Target, an ArsR/SmtB family transcription factor from Actinomycetes: MFSEAELQAVFRALSNPARRQMLAWLKEPMGFPGQELDDVEIGVCVTDIQQRAGLSQPTTSQYLAMLRQAGLVVATRRGKWTYYRRDEANIARLLKTLSDVF

Starting nanobody: QVQLQESGGGLVQAGGSLRLSCAASGNIGFIYRMGWYRQAPGKEREFVAGINYRGYTKYADSVKGRFTISRDNAKNTVYLQMNSLKPEDTAVYYCAVYEYARGTIGEVEDYWGQGTQVTVSS

Modelled complex:
């Protein structure tokens, strides 16, 4: 179950259409053009998310950090590259909570 | 528009080497991948090698250990070093460049060279 503070963070993170779109795109890592030659289990590189969203690097990083702080995505660093993937277990827990409460 | 200039093809004896180059120029967006494909007479175009902007590479099984793909990001140029060439490597080799298009959010484009002939004699 999500606490009230956790739910507040989720709703704040999802209040922006671009952040919702980023989360939706991460359902299909191989749908990012830059991922074909990669091991996609670690996630999608921030640069590919930035390019697909058409946002500045600082804005993209801020948006992904908001999703991470809300528990919706996981960040992994490998060298100079940062990757994001969905936290599917936590998203499933969120959906269960929403179904039970609303 | 992106223009591709290929070079390095030719005739070589089996066991020999060639180095292909492909330089991208023009209104270049963010190039996320570059690669090489080939087409032998009577066959479909097939993937040979690819490299992405982070340096990850992939090779067709038929060329692993013999071919090496590399790129120079400052020059927007991709190379294919082909060693231990065999007659079955004979084909037209095509450079491919894949980019996130400039000025268009979320769109991608691919560009292809005119092809360069590689002929390996036995």
């Amino acid at each position: 179950m999500f606490s009230e503070a956790e739910l507040q963070a989720v709703f704040r993170a999802l209040s922006n259409p671009a952040r919702r779109q980023m989360l939706a795109w991460l359902k299909e890592p191989m749908g990012f053009p830059g991922q074909e030659l990669d091991d996609v289990e670690i996630g999608v590189c921030v640069t590919d998310i930035q390019q697909r969203a058409g946002l500045s690097q600082p804005t993209t990083s801020q948006y992904l950090a908001m999703l991470r702080q809300a528990g919706l995505v996981v960040a992994t660093r490998r060298g100079k590259w940062t990757y994001y993937r969905r936290d599917e277990a936590n998203i499933a827990r969120l959906l269960k909570t929403l179904s039970d409460v609303f | 528009q992106v223009q591709l200039q290929e070079s390095g093809g030719g005739l070589v004896q089996a066991g020999g080497s060639l180095r292909l180059s492909c330089a991208a120029s023009g209104n270049i967006g963010f190039i996320y991948r570059m690669g090489w494909y080939r087409q032998a007479p009577g066959k479909e175009r097939e993937f040979v090698a690819g490299i992405n902007y982070r340096g990850y590479t992939k090779y067709a099984d038929s060329v692993k250990g013999r071919f090496t793909i590399s790129r120079d990001n400052a020059k927007n140029t991709v190379y294919l070093q082909m060693n231990s060439l065999k007659p079955e490597d004979t084909a037209v080799y095509y450079c491919a460049v894949y980019e996130y298009a400039r000025g268009t959010i979320g769109e991608v484009e691919d560009y292809w060279g005119q092809g360069t002939q590689v002929t390996v004699s036995s």

The site on the target combines a loop running from Phe32 to Glu36, helical residues including Asp39, Thr47, Asp48, Gln51 and Arg52, and the strand residues Trp81 and Tyr83. Numbering is sequential along each chain, so it does not follow an antibody scheme. All structures and binding changes here are computed predictions, not experimental observations.

Each round mutates the best design so far, which I call the reference. Initially that is the starting nanobody.

Round 1 makes G50D in CDR2, and the result is a predicted gain. The binder's Gly50 only grazes target Leu37, and Asp50 has no lasting contact, so the benefit is probably indirect. Nearby, binder Arg33 gains a hydrogen bond to the target's Pro33 backbone and binder Asn52 gains one to target Glu36, while packing on target Leu37 and a salt bridge to target Asp38 are lost. This becomes the reference.

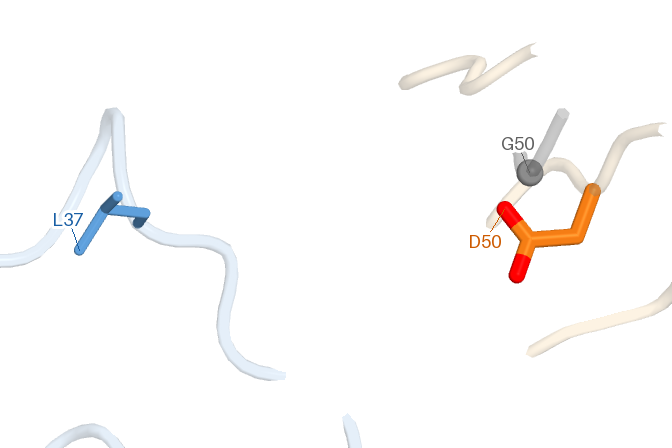
Close-up of G50D by target Leu37, with the old side chain gray, the new one orange and target residues blue. Here and below, any dashes link polar atoms that lie close in one sampled model; the text follows the consensus of the predictions, so the two can differ.

Round 2 tries Y32H in CDR1, which is far less likely to bind, by the model. The binder's Tyr32 lies against target Pro33 and Gly34, whereas His32 reaches only Pro33. A more polar ring may sit poorly there, but so modest a contact change does not really explain the size of the drop. The reference stays.

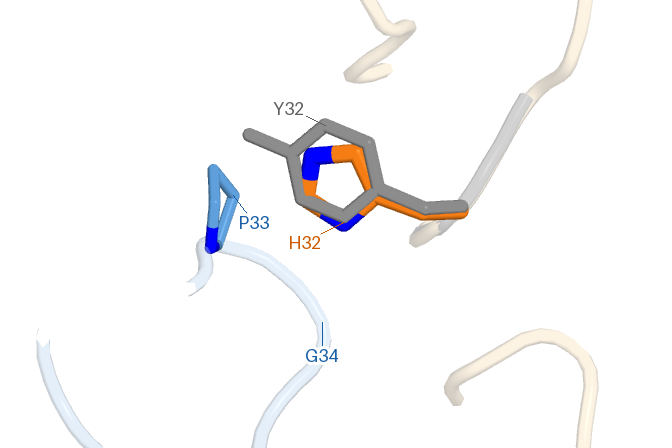
Close-up of Y32H with target Pro33 and Gly34.

Round 3 combines R33I, N52D, R54S and Y56L, for a large predicted loss. In the reference, binder Arg33 forms a salt bridge with target Glu36, Arg54 pairs with target Asp39 and Asp48, and Asn52 and Tyr56 hydrogen bond to target Glu36 and Asp39, respectively. The variant cannot be placed reliably. Removing positive charge and adding a carboxylate plausibly suits this acidic surface badly, though no single mutation can be blamed.

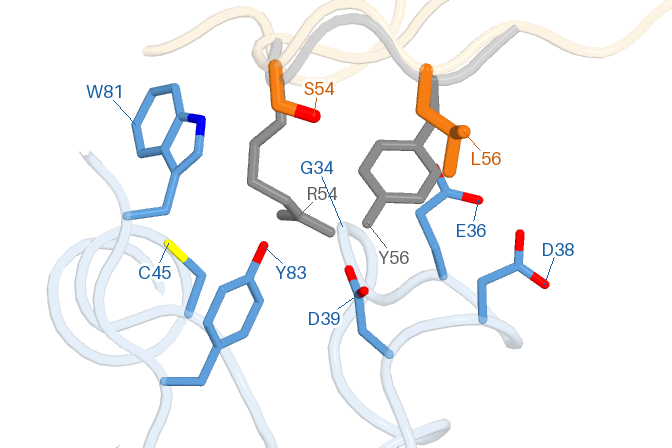
R54S and Y56L overlaid on the reference pose, with target Glu36, Asp38, Asp39 and Trp81.

Round 4 pairs M34D in CDR1 with V108I in CDR3 and is expected to enhance affinity. Binder position 34 makes no stable target contact as either residue. Ile108 rests on target Pro33 as Val108 does, and its extra carbon may cover that nonpolar ring better. Elsewhere, binder Tyr53 picks up target Cys45, while Tyr100 loses its hydrogen bond to the target's Gly34 backbone and Ile105 eases off target Ala53. The credit cannot be split, and both mutations join the reference.

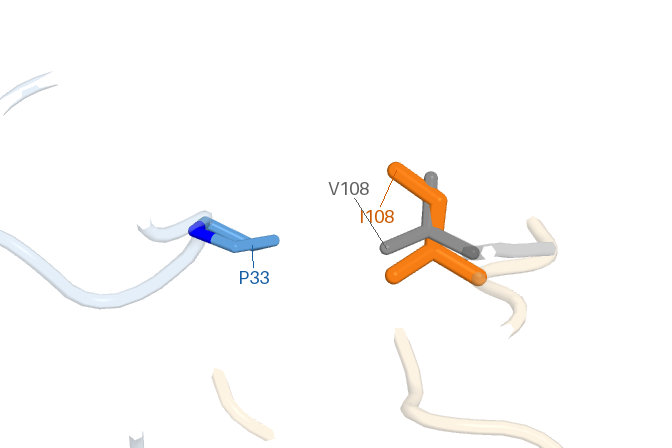
Close-up of V108I with target Pro33.

Round 5, with R33Q, N52D, Y53W and Y100I, underperforms badly in silico. The reference's Tyr53 and Tyr100 both hydrogen bond to target Asp48, with the former packing against target Cys45, Thr47 and Trp81 and the latter against target Pro33, Gln51 and Arg52. The variant has no dependable pose. It lacks both hydroxyls and again puts a carboxylate where target Glu36 accepts a hydrogen bond, any of which could contribute. It is discarded.

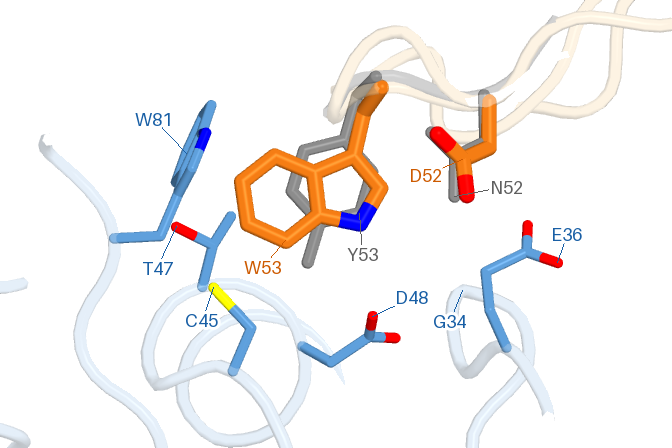
Y53W and N52D overlaid on the reference pose, with target Glu36, Thr47, Asp48 and Trp81.

Round 6 introduces Y98F and A101G in CDR3, giving a poorer predicted binder. Neither position touches the target consistently, before or after. Binder Arg33 and Arg54 lose hydrogen bonds to the target's Pro33 backbone and Tyr83, respectively, although Tyr100 regains its bond to the target's Gly34 backbone. A shift in loop shape is possible, but these mixed changes offer no clear cause. The reference is unchanged.

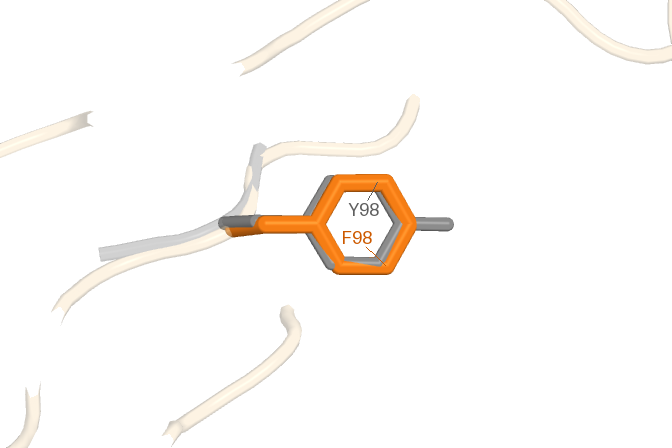
Close-up of Y98F, with no target residue near enough to draw.

Round 7 brings F30D, R33M, N52R and Y56Q, which together are expected to reduce affinity sharply. The binder's Phe30 normally lies across target Thr47 and Gln51, and a small charged aspartate is an unlikely substitute for that ring. The side chains that hydrogen bond to the target's Pro33 backbone, Glu36 and Asp39 are also replaced. No trustworthy pose emerges, so a new arginine aimed at the acidic loop is evidently not enough to compensate. Nothing carries forward.

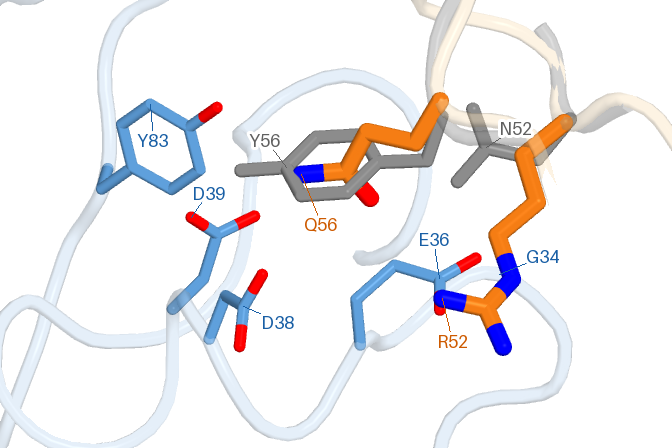
N52R and Y56Q overlaid on the reference pose, with target Glu36, Asp38 and Asp39.

In round 8, Y53K, Y56N, Y100G and I105T make a much poorer predicted binder. The binder's Ile105 only brushes target Arg52, Ala53 and Gly54, but the tyrosines supply broad packing and hydrogen bonds to target Asp39 and Asp48. The model finds no convincing placement without them. Lysine could in principle pair with target Asp48, yet it offers no flat face for target Trp81. The reference holds.

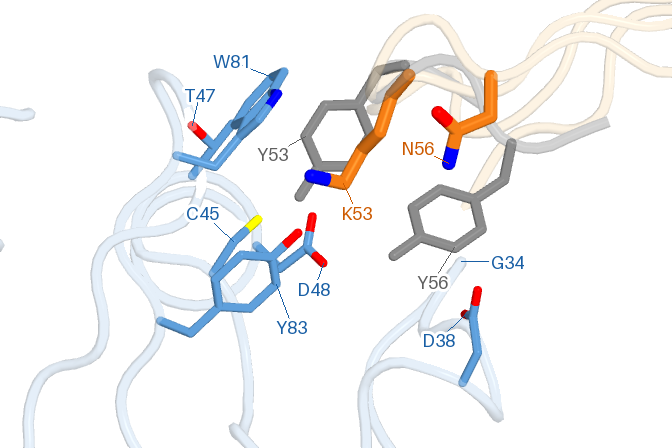
Close-up of Y53K and Y56N with target Asp38, Thr47, Asp48 and Trp81.

Round 9 tests R33V, N52K, R54I and I105Y, and the predicted loss is large. In the reference, binder Arg54 forms a salt bridge with target Asp39, hydrogen bonds to the target's Gly34 backbone and Tyr83, and packs against target Trp81. Isoleucine can offer packing but none of the polar chemistry. That is a plausible contributor, though the variant's pose is too uncertain to check. It is set aside.

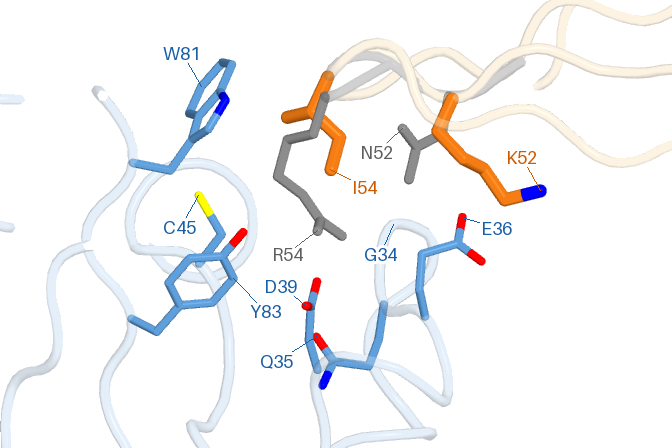
R54I and N52K overlaid on the reference pose, with target Glu36, Asp39, Trp81 and Tyr83.

Round 10 applies F30Y, Y53A, R54M and Y100N, leaving the nanobody much less likely to bind, by the model. Binder position 30 keeps an aromatic ring, but the tyrosines that bond to target Asp48 and the charge facing target Asp39 are gone. Again there is no reliable pose, and with so much removed the round says little about F30Y itself. The reference remains.

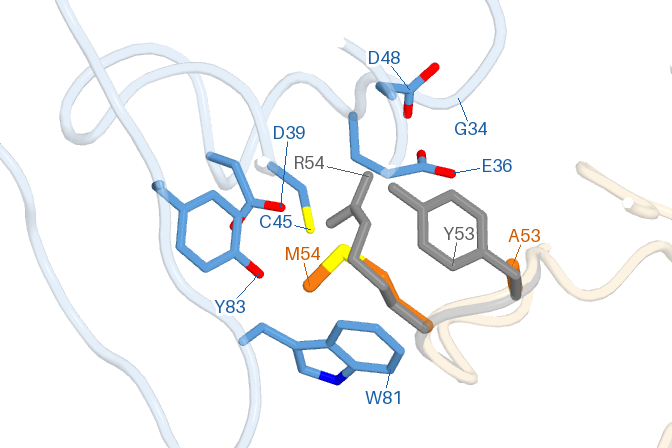
R54M and Y53A overlaid on the reference pose, with target Asp39, Asp48, Trp81 and Tyr83.

Round 11 combines Y32G, A101G, I105G and D110E, and it outperforms the reference in silico. Binder Gly32 only skims target Pro33 and Gly34, where the tyrosine packed. Gly101 lightly touches target Gln51, Gly105 grazes target Trp25, and position 110 still has no steady contact. Meanwhile binder Arg33 settles onto target Pro33, and Asn52 and Tyr53 onto target Gly34, as packing on target Cys45 fades.

Less bulk may let the target's loop nestle closer, though no mutation is isolated. Since the ring at binder position 32 is dispensable here, round 2 more likely reflects a problem with histidine than a need for tyrosine. This variant is the new reference.

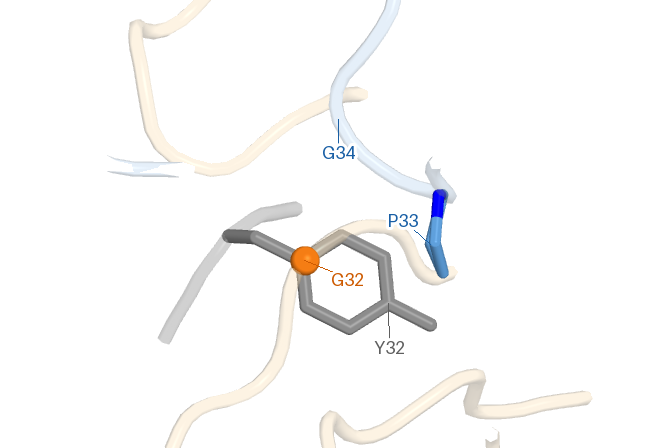
Close-up of Y32G with target Pro33 and Gly34.

Round 12 makes Y53F and Y56F in CDR2, and a steep predicted loss follows. Binder Phe53 keeps the packing on target Gly34, Thr47, Asp48 and Trp81 but cannot hydrogen bond to Asp48. Phe56 lies on target Glu36 as the tyrosine does, and binder Tyr100 loses its bond to the target's Gly34 backbone. The rings alone appear insufficient, although the two hydroxyls are not tested separately. The reference keeps both.

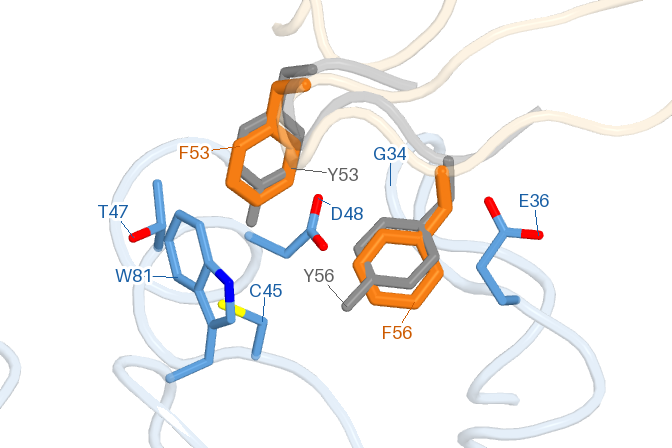
Close-up of Y53F and Y56F with target Glu36, Thr47, Asp48 and Trp81.

Round 13 changes only Y100R, which is expected to reduce affinity greatly. The binder's Tyr100 packs among target Pro33, Asp48, Gln51 and Arg52 and hydrogen bonds to Asp48 and the Gly34 backbone. Arg100 keeps the packing on Pro33 and Arg52, but bonds to the target's Gly31 backbone instead and brings its charge close to target Arg52. Lost aromatic fit and hydrogen bonds, perhaps worsened by repulsion, seem to outweigh a new salt bridge from binder Lys58 to target Glu36. Tyrosine stays.

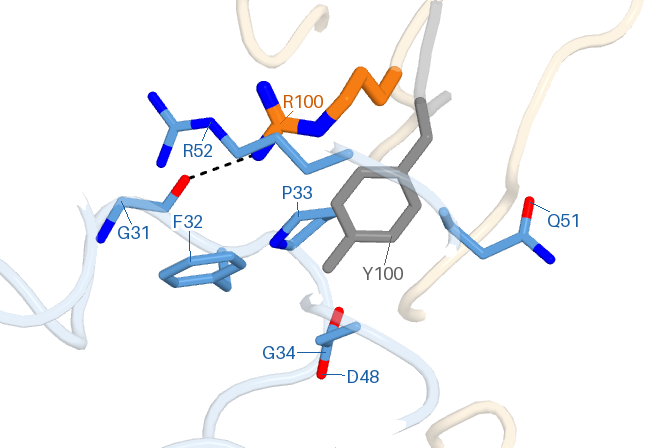
Close-up of Y100R with target Gly31, Pro33, Gly34, Asp48, Gln51 and Arg52.

Round 14 pairs Y56F with I108R and falls far short of the reference in silico. Binder position 56 still packs on target Glu36. Ile108 spans target Pro33 and Arg52, whereas Arg108 keeps only Pro33, and binder Tyr53 slips off target Trp81. A positive charge may be unwelcome near the target's Arg52, but Y56F also appears in round 12 and could contribute to both losses. Neither mutation is kept.

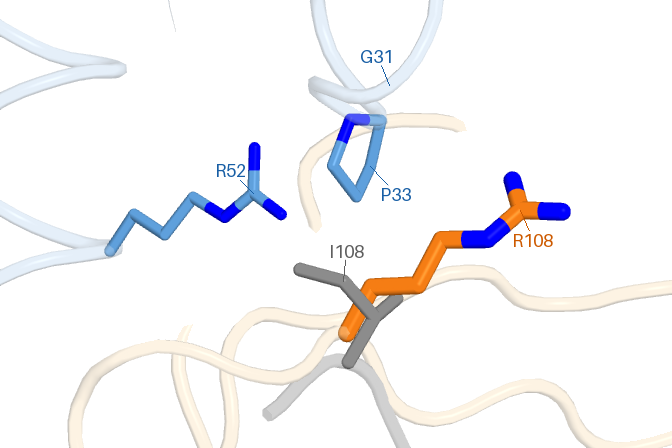
Close-up of I108R with target Gly31, Pro33 and Arg52.

Round 15 tries F30L in CDR1, a large predicted loss. Binder Phe30 packs against target Thr47 and Gln51, while Leu30 makes no sustained contact. Hydrogen bonds from binder Arg54 to target Tyr83 and from Tyr100 to the target's Gly34 backbone also go, although Arg54 gains a salt bridge to target Asp48. The ring's reach seems to matter beyond simple hydrophobicity, so phenylalanine stays.

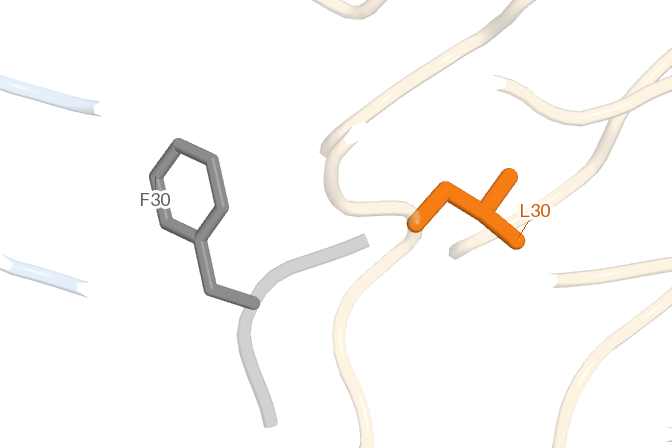
Close-up of F30L with the earlier binder overlaid on the new pose and no target residue close enough to draw.

Round 16 makes Y100L, which is far less likely to bind, by the model. This lone mutation removes the ring and hydroxyl that engage target Asp48 and its neighbors, and no credible pose remains. Leucine carries no charge, so repulsion cannot be the whole story at binder position 100. Both substitutions point to a need for tyrosine's shape and hydrogen bonding.

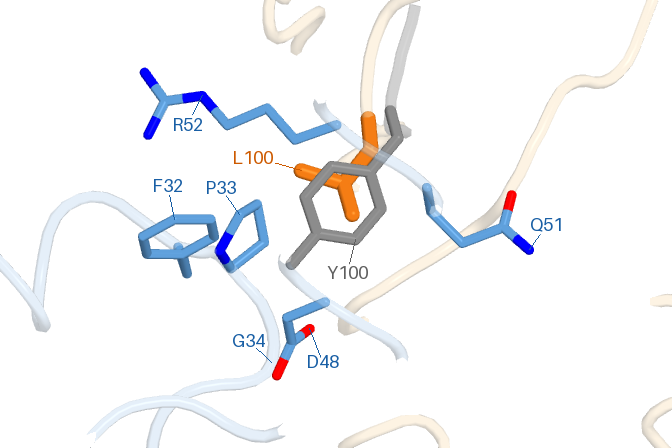
Close-up of Y100L with target Pro33, Gly34, Asp48, Gln51 and Arg52.

The best design is the reference from round 11, carrying Y32G, M34D, G50D, A101G, I105G, V108I and D110E. It is a far better predicted binder than the start, with a confidently modelled interface.

Final nanobody: QVQLQESGGGLVQAGGSLRLSCAASGNIGFIGRDGWYRQAPGKEREFVADINYRGYTKYADSVKGRFTISRDNAKNTVYLQMNSLKPEDTAVYYCAVYEYGRGTGGEIEEYWGQGTQVTVSS

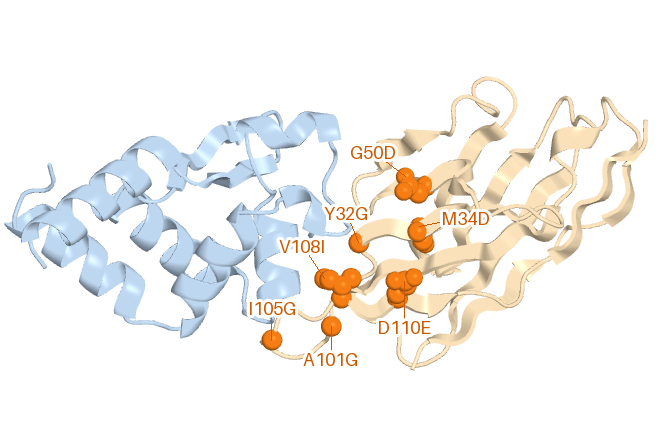
The whole final complex, with the target pale blue, the binder pale orange and side chains that differ from the start as orange spheres.

For this target, the predictions favor keeping the central aromatics and adjusting their surroundings. The clearest evidence is for binder Phe30 on target Thr47 and Gln51, and binder Tyr100 between the target's Pro33 and Asp48. Grouped mutations also support binder Tyr53, bonded to target Asp48 beside Trp81, and Tyr56 against target Glu36.

The target's acidic side chains and exposed loop backbone appear to suit hydrogen bond donors: binder Arg33 and Asn52 toward Glu36, and binder Arg54 toward Asp39 and Tyr83. A nonpolar residue such as Ile108 fits against target Pro33 and Arg52, while Asp50 and, as a group, glycines at binder positions 32, 101 and 105 seem to help indirectly. The predictions disfavor histidine at binder position 32, stripping both hydroxyls from Tyr53 and Tyr56, placing positive charge near target Arg52, and replacing several central contact residues at once.